# Side-chain swaps in a nanobody against a HicB-like antitoxin

The target is a HicB-like antitoxin domain-containing protein: MQRIIKAEIYFDGESYCARTLDIDVFTQGKTLDEVIKNLKEAVALHLEDEVGYGLQGQSSILAMMEVAV

The starting nanobody, numbered sequentially rather than by an antibody scheme: QVQLVESGGALVQPGGSLRLSCAASGFTFRSYVMRWYRQAPGKEREWVATIGRRGRYLAYEDSVKGRFTISRDDARNTVYLQMNSLKPEDTAVYYCAKSDSYGPGDTGGFSWGQGTQVTVSS

Computed backbone of the complex, before any changes:
């Protein structure tokens, strides 16, 4: 069993922001690499508190990133 | 007021082991993610390990994976770092941190202890 957590990544004019759609996680970072690292940790910590933690297979994040053209 | 007191640092030979402790007070310990950082002379403080509130999420910096183990004892308000197979490059002041912010690289909202010195040399 594998869980996919959906997220958005966008720049708000000051910071990169990441928000999950399926769980209640929001985080920020000054660079794209930073916000991705922060999002991975925040999601993992959120899942630690859920019922059934450790019964699922690997979890992954599927992220959609807003890029201005 | 938040207090974090690290202890257990010592001079050890390469290949040796140490167990660091961090006694916490002034906050609801079980409600917080706890982390270890280290700072070598002339370098920035760097992340070492993180433990989740339930003690089940464990994460380590790549160079210490398999050698260091973070753990917590909520009854004693204490976080530990067991360090095995120590190398000279592990020489640093080790700090525990109460985490209030986004991730291991964003330390602006953290509370820190005074640190404990670990020295690994032959």
């Amino acid at each position: 069993m594998q869980r996919i957590i959906k997220a958005e990544i966008y720049f708000d004019g000051e910071s990169y922001c990441a928000r999950t759609l399926d769980i209640d996680v929001f985080t920020q970072g000054k660079t794209l690499d930073e916000v991705i690292k922060n999002l991975k940790e925040a999601v993992a910590l959120h899942l630690e508190d859920e019922v059934g933690y450790g019964l699922q297979g690997q979890s992954s994040i599927l992220a959609m990133m807003e890029v201005a053209v | 007021q938040v207090q974090l007191v690290e202890s257990g640092g010592a001079l050890v030979q390469p290949g040796g082991s140490l167990r660091l402790s961090c006694a916490a007070s002034g906050f609801t310990f079980r409600s917080y993610v706890m982390r270890w950082y280290r700072q070598a002379p002339g370098k920035e403080r760097e992340w070492v390990a993180t433990i989740g509130r339930r003690g089940r999420y464990l994460a380590y910096e790549d160079s210490v994976k398999g050698r260091f183990t973070i753990s917590r004892d909520d009854a004693r308000n204490t976080v530990y770092l067991q360090m095995n197979s120590l190398k000279p490059e592990d020489t640093a002041v080790y700090y525990c941190a109460k985490s209030d912010s986004y991730g291991p690289g964003d330390t602006g909202g953290f509370s820190w202890g005074q640190g404990t010195q670990v020295t690994v040399s032959s």

All structures and outcomes here are computed predictions, with no laboratory measurement behind them.

## Y to L at position 102

Swapping Y for L in CDR3 leaves predicted binding about the same. Y102 only grazes target E41, and L102 only grazes target F26, so neither seems to contribute much. The starting nanobody remains the working design.

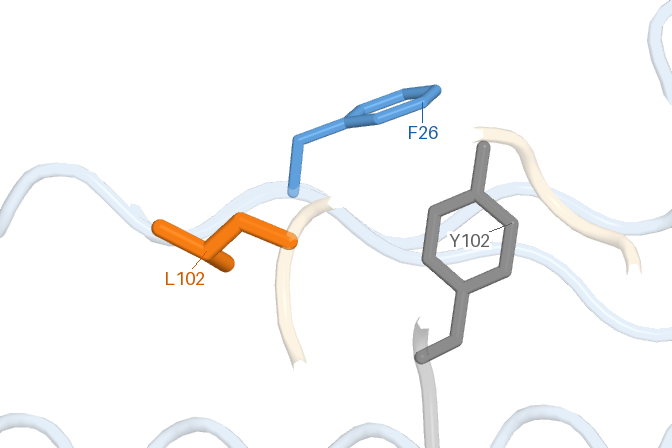
Y to L at position 102 near target F26, with the old binder overlaid on the new pose (old side chain gray, new orange, target residues blue). Only one of the repeated predictions is pictured each time, with dashes for its possible hydrogen bonds; some don't hold up in repeat predictions, and the text doesn't count them.

## Y to L at position 102 and G to Y at position 105

With these two CDR3 swaps, the modelled interface improves. G105 has no steady contact, whereas Y105 lies against target E34, K37 and N38 and makes a backbone hydrogen bond to N38. The L102 backbone now bonds to target T27, binder T50 engages target E41, and binder S101 meets target L45.

Since L102 alone changes little, the likely source of the gain is the tyrosine covering the target helix, though the two may cooperate. Both enter the working design.

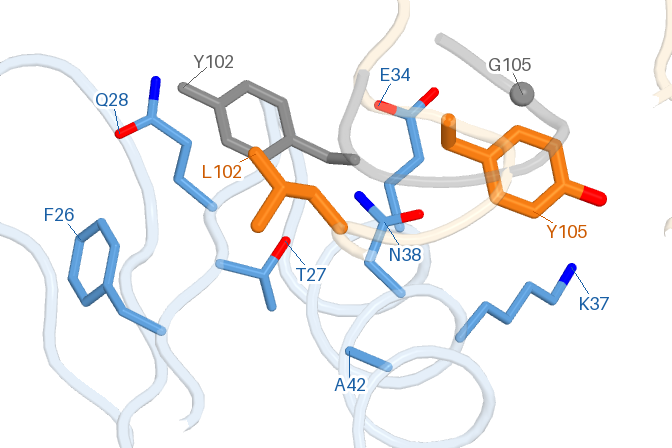
Y to L at position 102 and G to Y at position 105, near target T27, E34, K37 and N38.

## R to K at position 53 and G to L at position 103

This variant is predicted to bind worse. In CDR2, K53 preserves the positive charge, the salt bridge to target D49 and the backbone bond to target E48. In CDR3, L103 loses glycine's light touch on target N38 and E41. Binder T50, S101 and L102 also lose contacts, although Y105 gains one with target Q28. Leucine's bulk is the likelier cause, but neither swap is isolated.

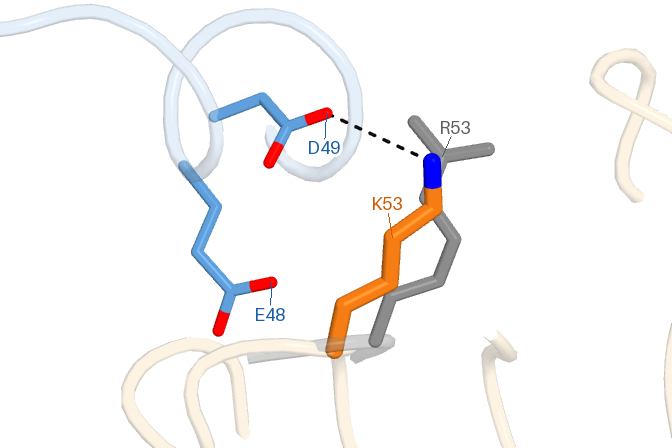
R to K at position 53, beside target E48 and D49.

## G to Y at position 52 and P to N at position 104

By the model, this pair is far less likely to bind. In the working design, G52 sits close to target L45 and E48, and P104 rests on target N38 and E41. The variant cannot be placed reliably, so its contacts are unknown. A tyrosine ring may not fit where glycine does.

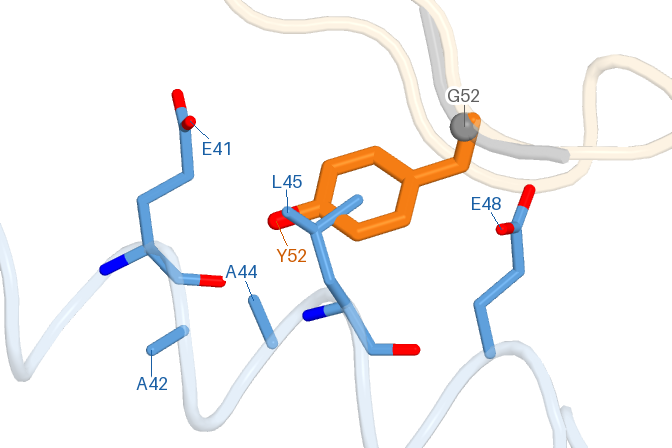
G to Y at position 52, overlaid on the earlier pose near target E41, L45 and E48.

## L to F at position 102 and D to G at position 106

The modelled interaction gets weaker with these swaps. F102 adds packing against target F26 and T27 and a backbone bond to N38. Meanwhile, G106 gives up aspartate's glancing contacts with target T27, Q28 and N38, and binder S101 leaves target L45. Glycine may loosen the loop, or the ring may displace its neighbor; either way, added packing does not guarantee a gain.

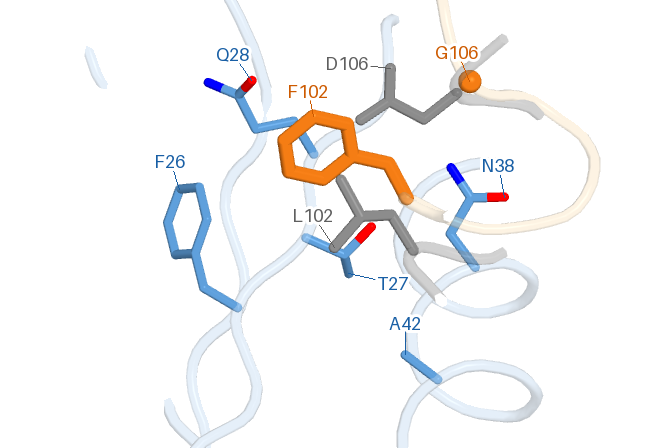
L to F at position 102 and D to G at position 106, near target F26, T27, Q28 and N38.

## P to Q at position 104

With glutamine replacing proline, the nanobody is predicted to bind better. P104 rests on target N38 and E41; Q104 lies against K37 and E41 and forms backbone hydrogen bonds to N38 and E41. Binder Y57 also gains a hydrogen bond to target E41, and binder D106 bonds to target T27 and the Q28 backbone.

Removing proline frees a backbone NH, and the longer side chain plausibly helps seat the loop. Q104 joins the working design.

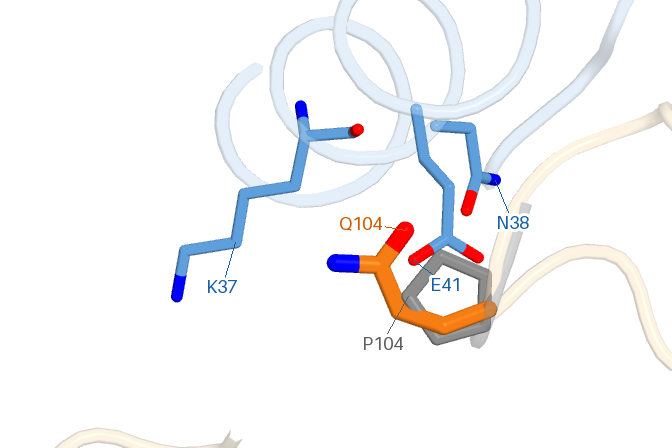
P to Q at position 104, with target K37, N38 and E41.

## G to N at position 55 and D to F at position 100

Here the modelled interface deteriorates sharply. N55 retains glycine's backbone bond to target E48. D100 brushes target L45, whereas F100 finds no steady partner, and binder Q104 slips off target K37. These small contact changes do not explain so large a decline.

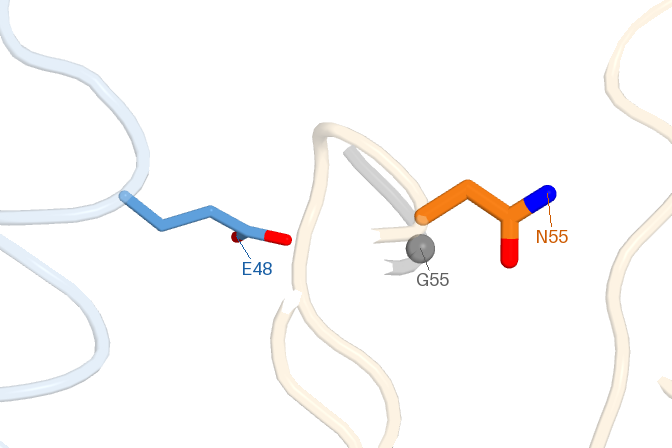
G to N at position 55, beside target E48.

## T to Y at position 50 and Y to F at position 57

These CDR2 swaps make binding far less likely, by the model, and leave no dependable pose. In the working design, T50 and Y57 both hydrogen-bond to target E41, and the Y57 ring covers target E41, A44, L45 and E48. Phenylalanine lacks the bonding hydroxyl, while tyrosine at 50 may crowd the site. Either could be responsible.

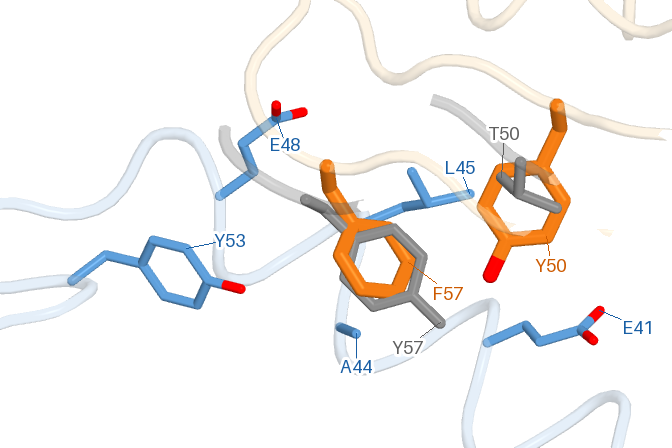
T to Y at position 50 and Y to F at position 57, near target E41, A44, L45 and E48.

## Y to N at position 105

Asparagine in place of this tyrosine makes the modelled interaction much weaker. Y105 spans target E34, K37 and N38, but N105 merely brushes E34. Binder T50 and Y57 also lose their hydrogen bonds to target E41. Since glycine and asparagine both fare worse here, the broad ring appears to steady the wider interface.

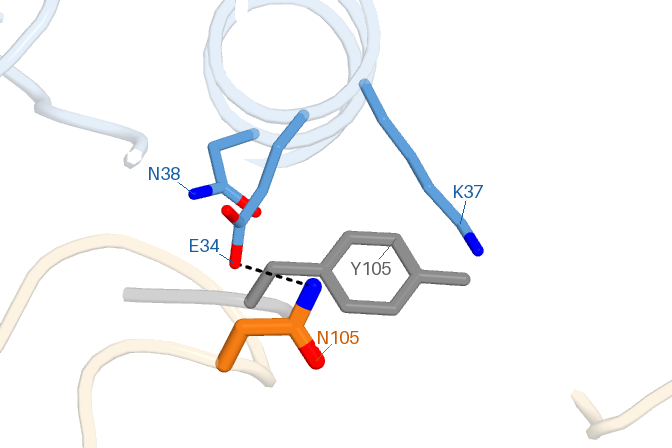
Y to N at position 105, with target E34, K37 and N38.

## R to S at position 35 and R to N at position 54

Without these two arginines, the variant is predicted to bind far worse. In the working design, R35 in CDR1 forms a salt bridge with target E41, and R54 in CDR2 forms one with target D49. No trustworthy pose emerges for the variant, but losing positive charge opposite an acidic helix is a reasonable explanation.

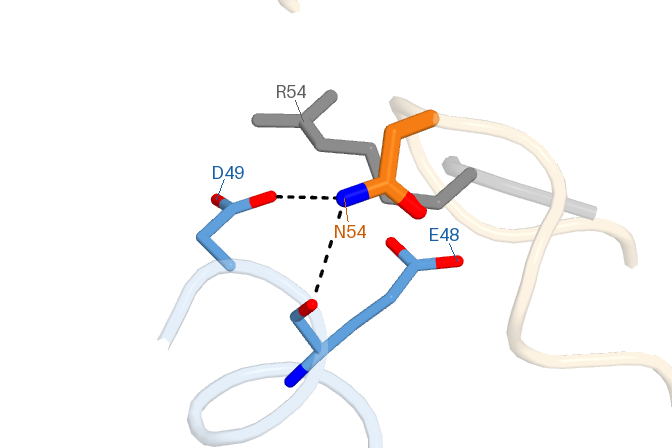
R to N at position 54, beside target E48 and D49.

## Q to S at position 104

Shortening glutamine to serine greatly weakens the modelled interaction. S104 keeps the backbone bond to target E41 but loses the one to N38, along with the packing against K37 and E41. Binder Y57, Y105 and D106 shed contacts too. Serine also has a backbone NH, so glutamine's advantage over proline probably depends on its reach.

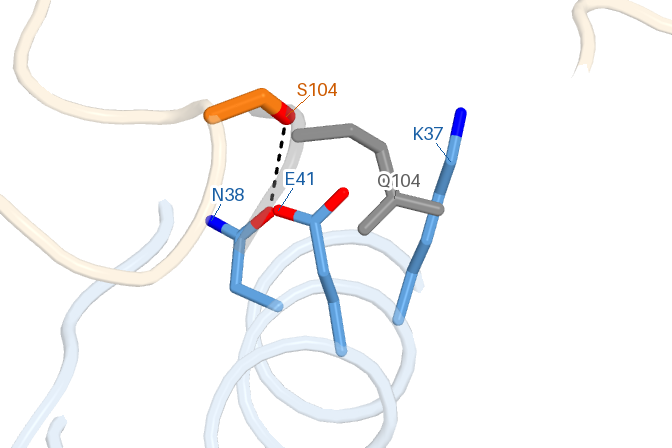
Q to S at position 104, with target K37, N38 and E41.

## S to D at position 101

Predicted binding is much worse with aspartate here. S101 sits against target L45, whereas D101 only skims A42 and L45. Binder Q104 loses target K37, and binder D106 loses its bonds to target T27 and Q28. A carboxylate is probably unwelcome at this nonpolar patch on an acidic helix.

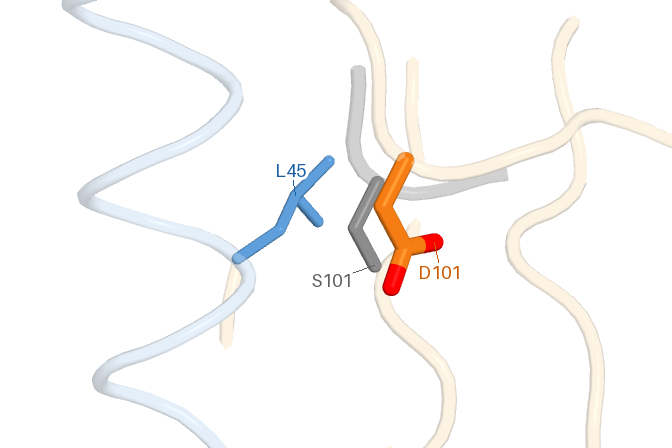
S to D at position 101, beside target L45.

## G to H at position 52 and A to N at position 59

The model finds this CDR2 variant far less likely to bind and cannot position it with confidence. In the working design, G52 lightly touches target L45 and E48, and A59 grazes target E41. Both swaps add bulk, so crowding is plausible: a residue with little contact may still have little room.

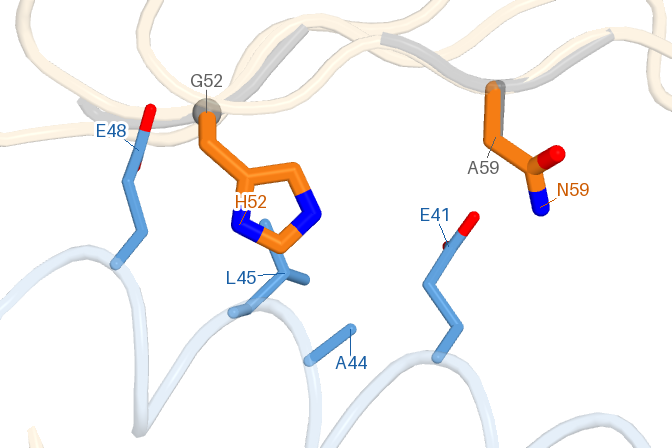
G to H at position 52 and A to N at position 59, overlaid on the earlier pose near target E41, L45 and E48.

## R to G at position 56 and G to D at position 103

With this pair, the modelled interface deteriorates severely, and the pose becomes uncertain. Glycine at 56 removes a side chain that lies against target E48 and Y53. Aspartate at 103 adds size and negative charge where glycine skims target N38, E41 and A42. Lost packing and repulsion could both contribute.

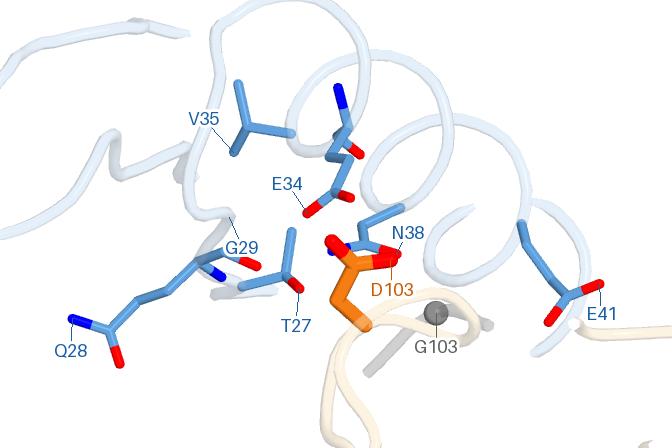
G to D at position 103, overlaid on the earlier pose near target T27, Q28, N38 and E41.

## G to F at position 103

This single swap is predicted to make binding far worse. Unlike G103, which lies close to the target helix, F103 makes no lasting contact, and the pose shifts. Binder Y105 gains target T27, but binder T50 and Y57 lose contacts with target E41, and Q104 leaves target K37. Leucine, aspartate and phenylalanine all appear in poorer variants, suggesting that this position needs glycine's small size or flexibility.

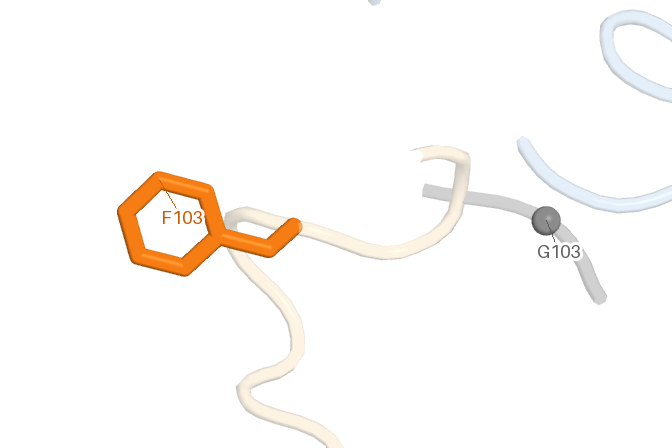
G to F at position 103, with the old binder overlaid on the new pose.

## R to M at position 56 and D to N at position 106

Together, these swaps strengthen the modelled interaction. M56 preserves arginine's packing against target E48 and Y53 and its backbone bond to E48, suggesting that length matters more than charge. N106 keeps the bonds to target T27 and N38 but drops the one to Q28. Binder R54 trades its salt bridge with target D49 for a hydrogen bond to the E48 backbone.

The contacts do not clearly explain the gain, though removing a negative charge near an acidic target may help. Both swaps enter the working design.

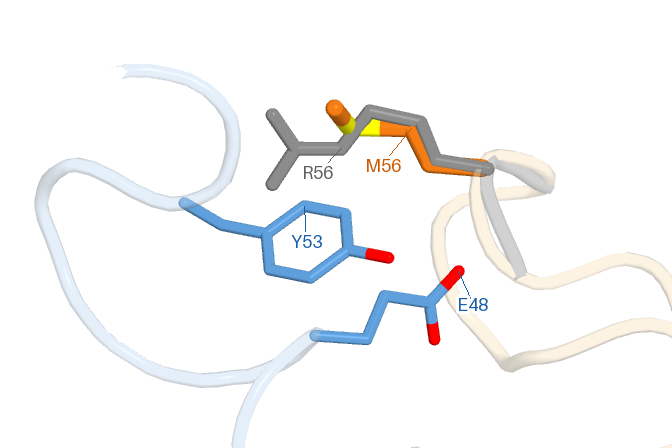
R to M at position 56, with target E48 and Y53.

## G to H at position 52 and S to V at position 101

Binding becomes far less likely with this pair, according to the model, which offers no reliable pose. Binder G52 and S101 both adjoin target L45, where larger residues may not fit. Every variant that enlarges position 52 fares badly, although each carries a second swap.

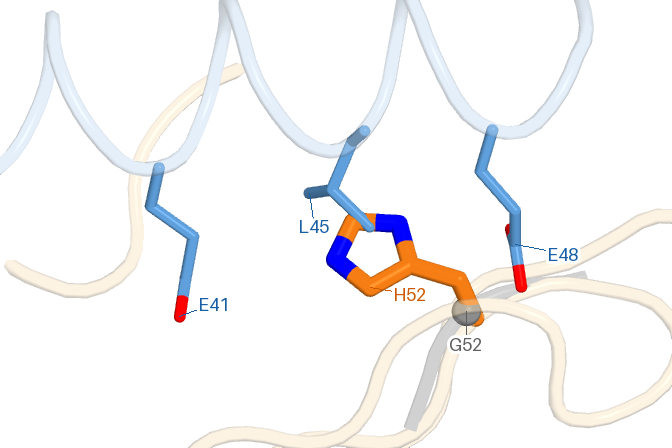
G to H at position 52, overlaid on the earlier pose near target E41, L45 and E48.

## The final design and what the target favors

The best design carries M56, L102, Q104, Y105 and N106. It has a confidently modelled interface and is predicted to bind far better than the starting nanobody.

Its sequence: QVQLVESGGALVQPGGSLRLSCAASGFTFRSYVMRWYRQAPGKEREWVATIGRRGMYLAYEDSVKGRFTISRDDARNTVYLQMNSLKPEDTAVYYCAKSDSLGQYNTGGFSWGQGTQVTVSS

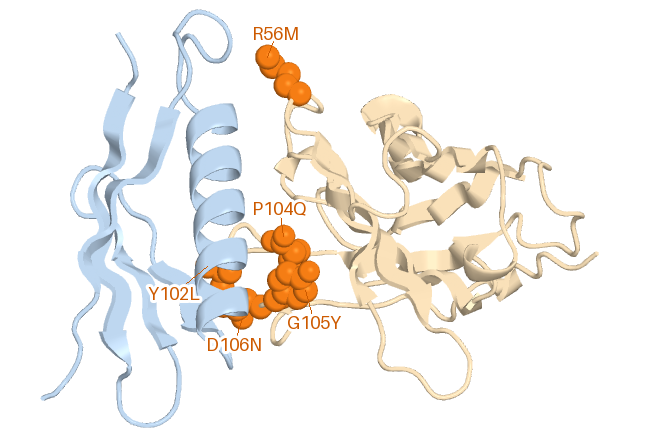
The final complex, with the target pale blue, the binder pale orange and the changed side chains as orange spheres.

The predictions favor a binder that grips the target helix with both CDR2 and CDR3. Around the acidic residues, they favor positive charges and hydrogen-bond donors: binder R35, T50 and Y57 at target E41, binder R53 at target D49, and the backbone of binder residues 53 to 57 at target E48. Binder V33, Y57 and a small, uncharged S101 cover target L45, while a long side chain at 56 reaches target Y53.

In CDR3, the clearest preferences are a long polar residue at 104 and a broad aromatic one at 105, together covering target E34, K37, N38 and E41. Binder N106 and the L102 backbone link the loop to T27 on the target's strand.

The model disfavors bulk at 103, negative charge at 101 and shorter side chains at 104 or 105. Paired swaps also argue, less directly, for keeping glycine at 52, T50 and Y57, and the arginines at 35 and 54.